User: The target is ketosteroid isomerase from Streptomyces, and the binder is a 63-residue minibinder. What is the site like?

Target sequence: MLDEQKRKEIVAEYFRKVNEGDVDAILTHFTEDARIEDPVGREPRVGRAAQREYFHSNIAAEVTVAPGHASVGQDGKQVAVPVAATMTNILDPNRTRTNINAVDVFTINADGLIEDMRVFWGMSDIGV

Starting binder: MTYTPDELKFALRMLMDLEPDNPEVIAITDRFRADGDDDTDEQVAEIMRLAQQQWAEFLRRVQ

The predicted pose of the binder on its target:
Amino acid sequence: MLDEQKRKEIVAEYFRKVNEGDVDAILTHFTEDARIEDPVGREPRVGRAAQREYFHSNIAAEVTVAPGHASVGQDGKQVAVPVAATMTNILDPNRTRTNINAVDVFTINADGLIEDMRVFWGMSDIGV
Amino acid sequence: MTYTPDELKFALRMLMDLEPDNPEVIAITDRFRADGDDDTDEQVAEIMRLAQQQWAEFLRRVQ
């Protein structure tokens, strides 16, 4: 079981790799069968192929993330992080950046790999 | 301007995440999935025009 500081460092490194835009580097943080639910309530993405498509698509839209303070669960596994995510919206004729205020909740296994990531956001969380 | 298939995939993903029951969004997404990575530039442009119309309608509803 990883201590709290190590779990926070893993999550921070994940966000840095997202902002660097390297899908292969991002995927090193996830187990092969890891589940990504984004947004929570839609069909989860499970497995390496779905993970790759998810991150490849995010990079194509120039998604960047500004994580806030990471809070740990006392279960020894989970970390919750408020995240401001911005992306280029090619559907907008002005190509403005869109902001989503989300919360990411990670479940990290004993090997320091993410086995589940849930991203909470809805229509009321899109910045306008 | 041309769009890559990955840019369009993200845009359609966002529309479906926001309006999963909208039959126009569903039809656009189904059309794109049926063509897959084999879509021509003309097919991508048509799907993009339809998606841009749905985004404009979404913005009117939430503003």

Reply: The site combines a helical stretch around target Y54 to A61, a loop carrying the nonpolar I90 and L91, and a hydrophobic patch at W121 and M123, with R42, R45 and R95 adding positive charge. The binder meets it mainly with helix 1, supported by helix 3. All structures and binding outcomes here are computed, not measured. Each variant is compared with the incumbent, the best design so far.

User: What does L15→M do to the binder?

Reply: Computed binding stays level. Both side chains reach from helix 1 to target L91, so methionine seems an equivalent nonpolar partner. Leucine stays.

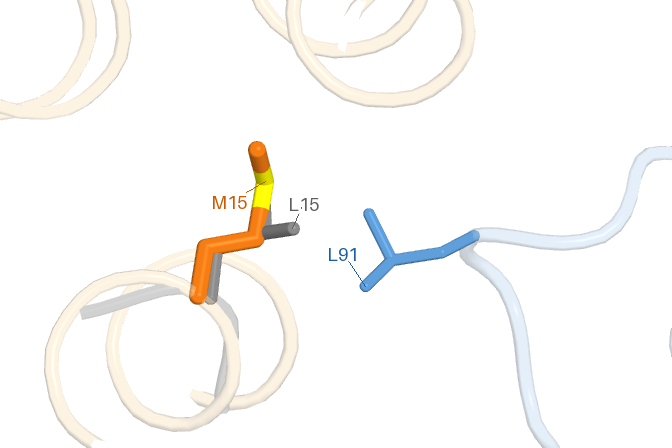
L15→M beside target L91, with the old side chain gray, the new one orange and target residues blue. Here and below, any dashes link polar atoms that lie close in one sampled model; a bond that most other predictions lack is treated as absent in the text.

User: And M16→V?

Reply: It ranks about the same and is not kept. Methionine and valine both only graze target R42, so this helix 1 position probably contributes little.

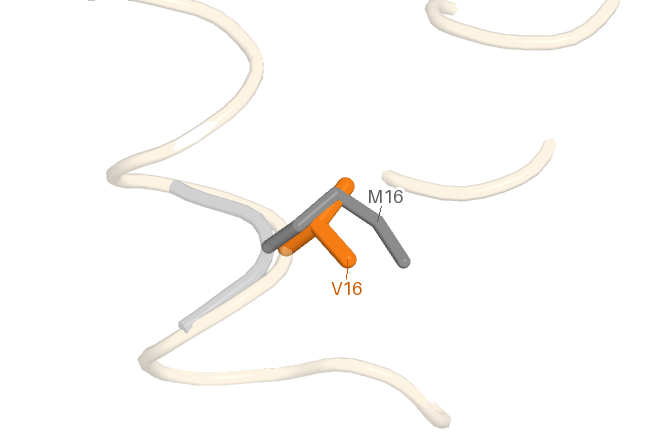
M16→V, with no target residue near enough to draw.

User: What about F10→I + R13→W?

Reply: The pair ranks worse. In the incumbent's helix 1, F10 rests against target S57, N58, A61, V63 and M87, while R13 lies on target Y54 and hydrogen-bonds to N58. The variant cannot be placed reliably, so its contacts are unknown, and neither change can be blamed alone.

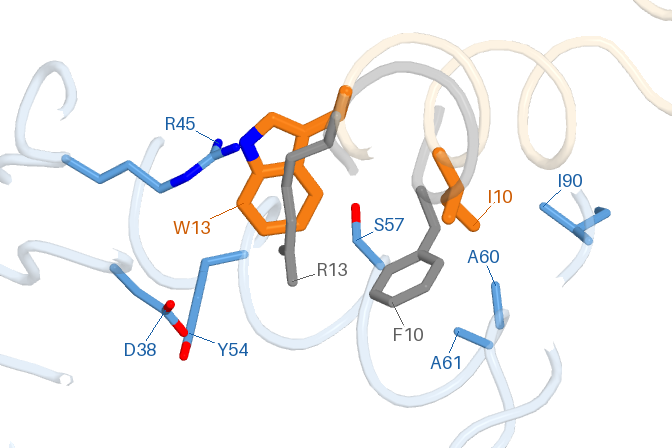
F10→I + R13→W among target residues including R45, Y54, S57 and A61.

User: How does F10→N fare?

Reply: Its rank is essentially unchanged, and F10 stays. A small polar amide replaces the broad aromatic ring, and the binding geometry becomes uncertain. The contacts do not explain why the rank holds.

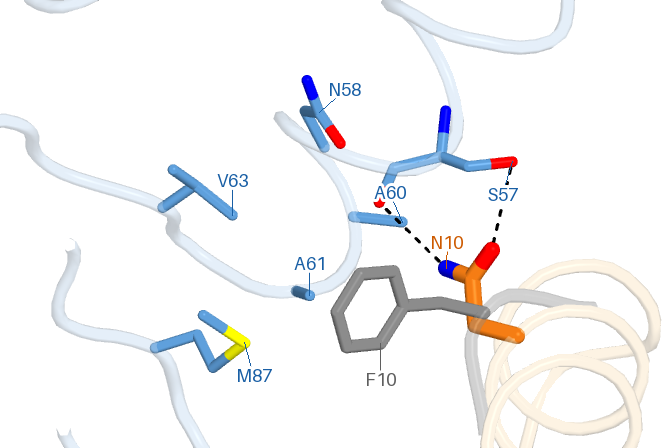
F10→N with target S57, N58, A60, A61, V63 and M87.

User: What happens with R13→Y?

Reply: Predicted binding is similar, so arginine remains. Tyrosine only brushes target R45 and E53, giving up the packing on Y54 and the hydrogen bond to N58. It also removes a positive charge near target R45, and that relief may offset the losses.

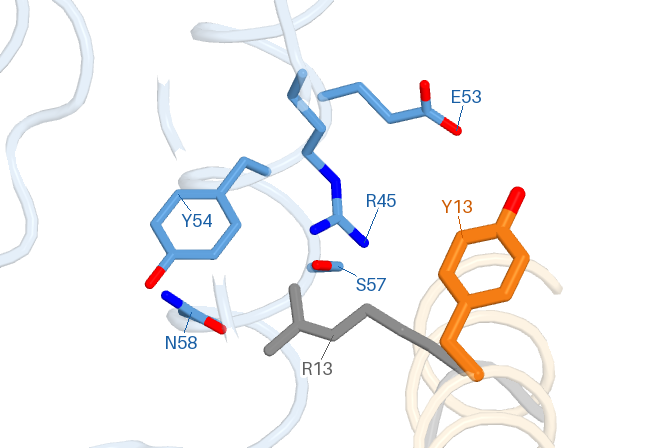
R13→Y with target R45, E53, Y54, S57 and N58.

User: And L15→M + L18→V?

Reply: This ranks alongside the incumbent without replacing it. Binder M15 still meets target L91, while the shorter V18, also in helix 1, keeps target W121 and M123 but loses I126. New packing of binder M14 on target L91 and binder Q52 on target P93 may compensate.

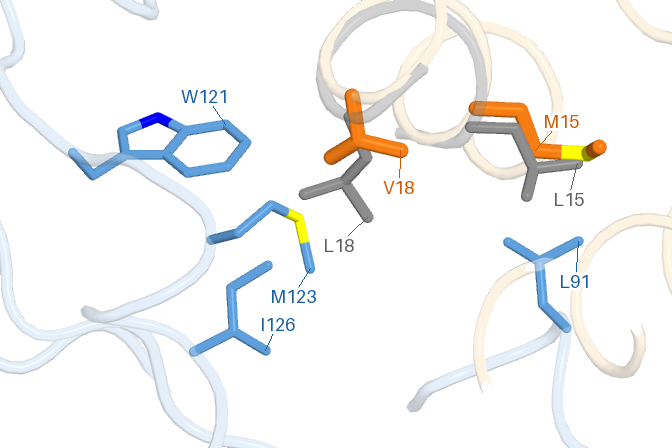
L15→M + L18→V with target L91, W121, M123 and I126.

User: What does E7→D do?

Reply: Computed binding goes down. The helix 1 glutamate rests on target A60, whereas the aspartate variant has no dependable placement. Since the charge is conserved, shorter reach or aspartate's poorer fit in helices could be responsible.

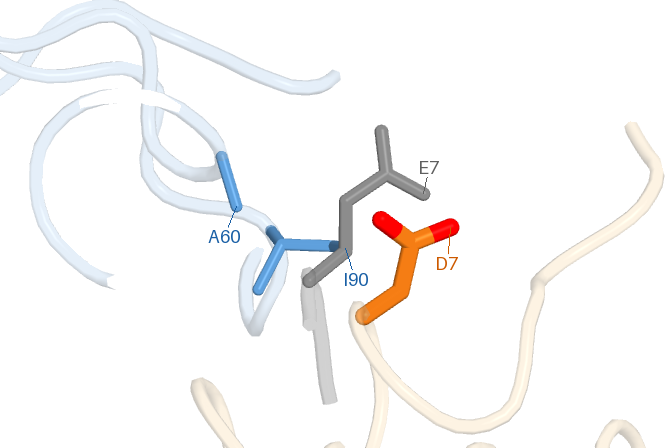
E7→D with target A60 and I90.

User: How about D17→L?

Reply: The ranking hardly moves, and D17 stays. In helix 1, aspartate touches target P39 and W121 and makes a backbone hydrogen bond to R42. Leucine keeps that packing and leans on R42, but the bond disappears. Binder F10 also loses target N58, and binder L18 loses target W121 and I126, suggesting that the extra bulk shifts the helix.

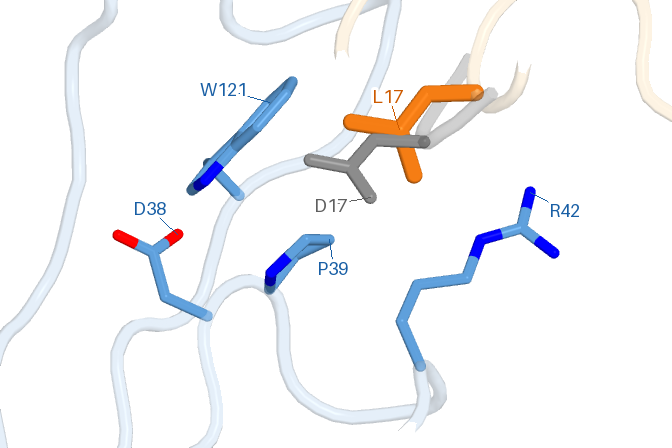
D17→L with target D38, P39, R42 and W121.

User: And R13→I?

Reply: It is predicted to bind more weakly. No trustworthy arrangement emerges, but isoleucine's side chain cannot reproduce arginine's hydrogen bond to target N58. Tyrosine loses that bond without penalty, so isoleucine's branching near the backbone, or its lack of any polar tip, may matter more.

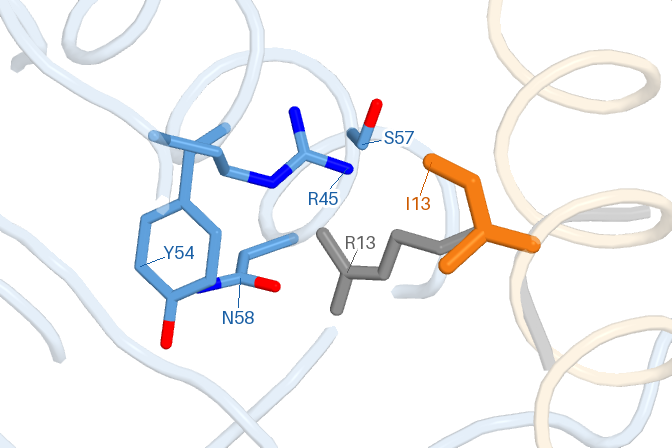
R13→I with target R45, Y54, S57 and N58.

User: What comes of A11→I?

Reply: The variant ranks worse. Alanine's methyl group on helix 1 sits against target I90 and L91. Isoleucine may be too bulky there despite suiting the nonpolar chemistry, though its placement is too uncertain to show a clash.

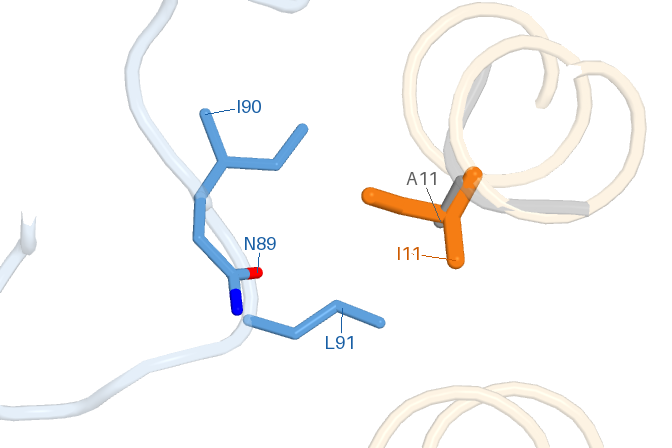
A11→I with target N89, I90 and L91.

User: What about K9→R + D35→V?

Reply: Computed binding goes up, and this becomes the incumbent. On helix 1, lysine only skims target E53 and S57, while arginine lies against E53 and forms a salt bridge with it. Binder R13 gains a hydrogen bond to target S57, and binder M14 and Q52 pick up target L91 and P93, respectively. Position 35, in helix 2, has no lasting target contact either way. The salt bridge is a plausible cause, but neither change is tested alone.

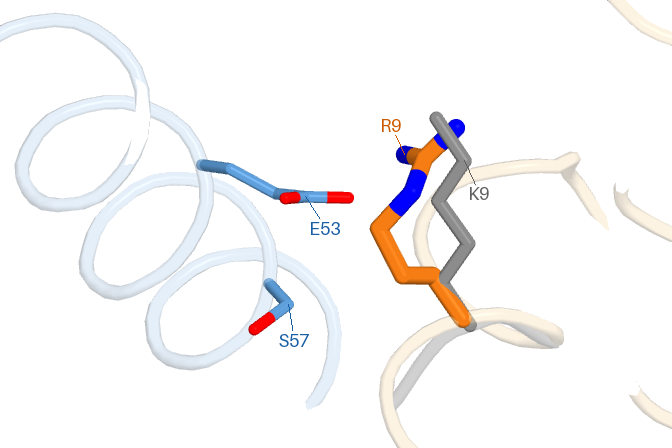
K9→R with target E53 and S57.

User: How does W55→Y compare?

Reply: It ranks about level, so W55 stays. Both rings reach from helix 3 to target L91, and tyrosine adds a hydrogen bond to N89. Meanwhile binder M14 loses target L91, and binder L18 loses target M123 and I126, perhaps cancelling the benefit.

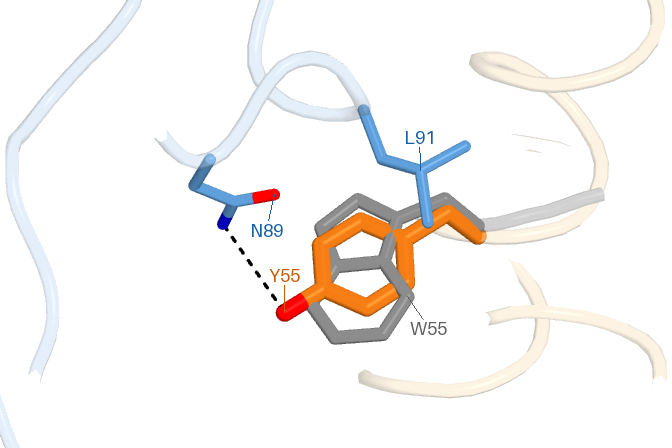
W55→Y with target N89 and L91.

User: And D17→A?

Reply: This is predicted to bind far more tightly and is carried forward. Alanine preserves the packing on target P39 and W121 and the backbone hydrogen bond to R42. Binder M16 adds its own backbone bond to R42, and binder R13 now rests on target R45, although binder M14 leaves target L91. Shedding a carboxylate beside nonpolar residues and the acidic target D38 probably helps. Leucine sheds it too, without a gain in the earlier background, so small size seems important as well.

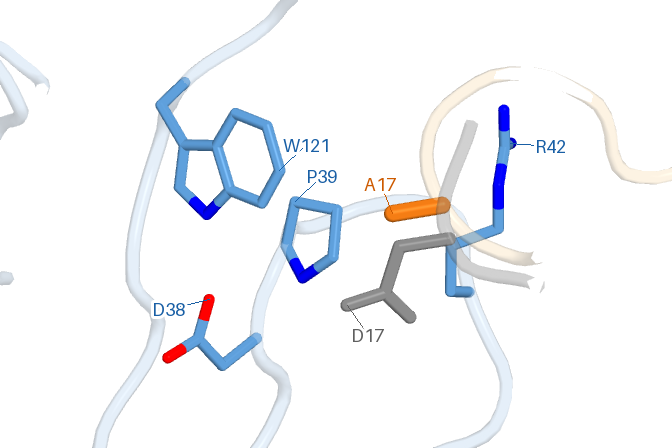
D17→A with target D38, P39, R42 and W121.

User: What does F10→Y + A17→G do?

Reply: Computed binding goes down sharply. Tyrosine keeps most of phenylalanine's partners but loses target I90, which F10 touches in the incumbent. Glycine retains the backbone bond to target R42 but loses P39 and W121. Binder L18 gains target W121, while binder R13 loses its bond to target S57. A missing methyl, a more flexible helix or a poorly accommodated hydroxyl could each contribute, and this variant cannot separate them.

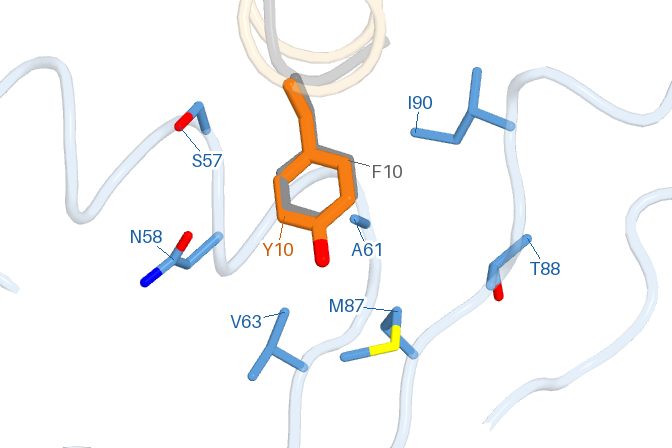
F10→Y with target residues including S57, N58, M87 and I90.

User: How about M1→Q + E7→Q?

Reply: There is no appreciable change in rank, and neither is kept. At the binder's N-terminus, glutamine keeps methionine's contact with target R95 and adds a hydrogen bond. Binder Q7 still touches target A60 and I90 but lacks the incumbent's salt bridge to R95. Binder T2 gains a backbone bond to that arginine and Y3 settles against it, so neutral contacts may substitute for the charge pair.

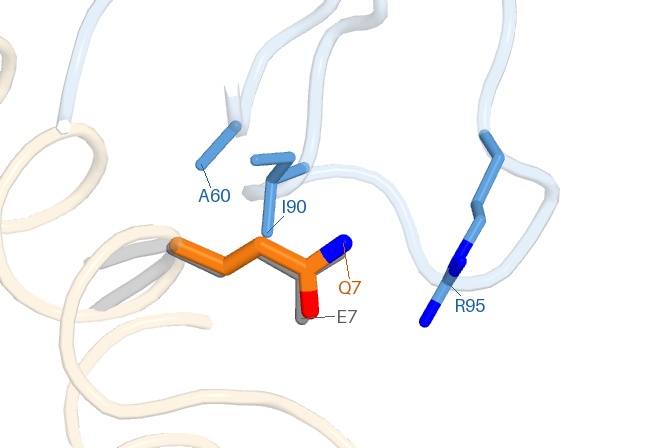
E7→Q with target A60, I90 and R95.

User: And D39→A?

Reply: It ranks better and becomes the incumbent. This binder loop position has no stable target contact before or after, so contacts do not explain the gain. An effect on loop shape or overall charge is possible.

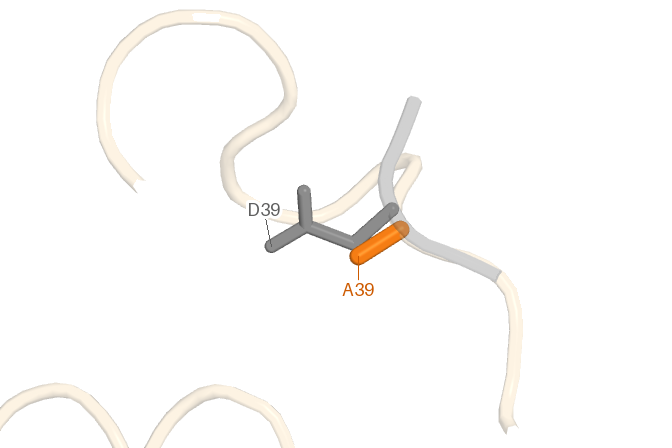
D39→A, with no target residue near enough to draw.

User: Which design ranks best overall?

Reply: The one carrying K9→R + D17→A + D35→V + D39→A. It ranks far better than the start, and its interface is predicted with confidence.

Final binder: MTYTPDELRFALRMLMALEPDNPEVIAITDRFRAVGDDATDEQVAEIMRLAQQQWAEFLRRVQ

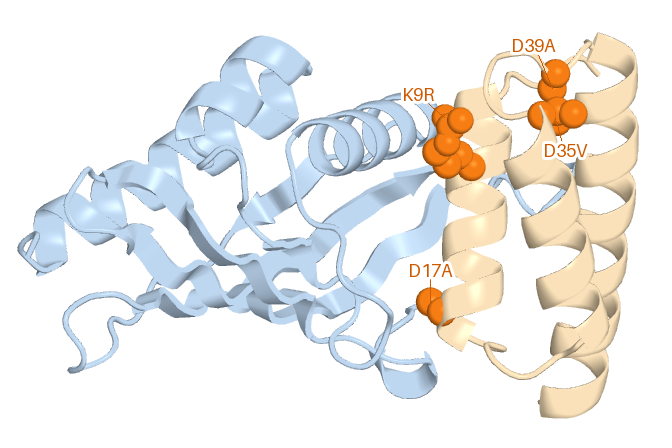
The whole final complex, with the target pale blue, the binder pale orange and side chains that differ from the start as orange spheres.

User: What does this target want from a binder?

Reply: The predictions favor a helix 1 that mixes small, close-fitting residues with long polar ones. Alanine suits binder position 17, against target P39 and W121, and position 11, against target I90 and L91. Arginine at 9 reaches target E53, though its gain is shared with D35→V and the final model shows packing without the salt bridge. Arginine at 13 hydrogen-bonds to target S57, N58 and the Y54 backbone, with tyrosine tolerated. Position 7 appears to need length more than charge, with glutamate or glutamine reaching target A60 and I90.

Binder F10, M14, L15 and L18 supply nonpolar packing, although the neutral F10→N result leaves the need for that ring unsettled. From helix 3, M48, Q52 and W55 cover the target loop around I90 and L91, and F58 meets target M123. Away from the interface, alanine is favored over aspartate at binder position 39.

The predictions argue against aspartate at binder positions 7 and 17, isoleucine at 11 and 13, and the combinations F10→I + R13→W and F10→Y + A17→G.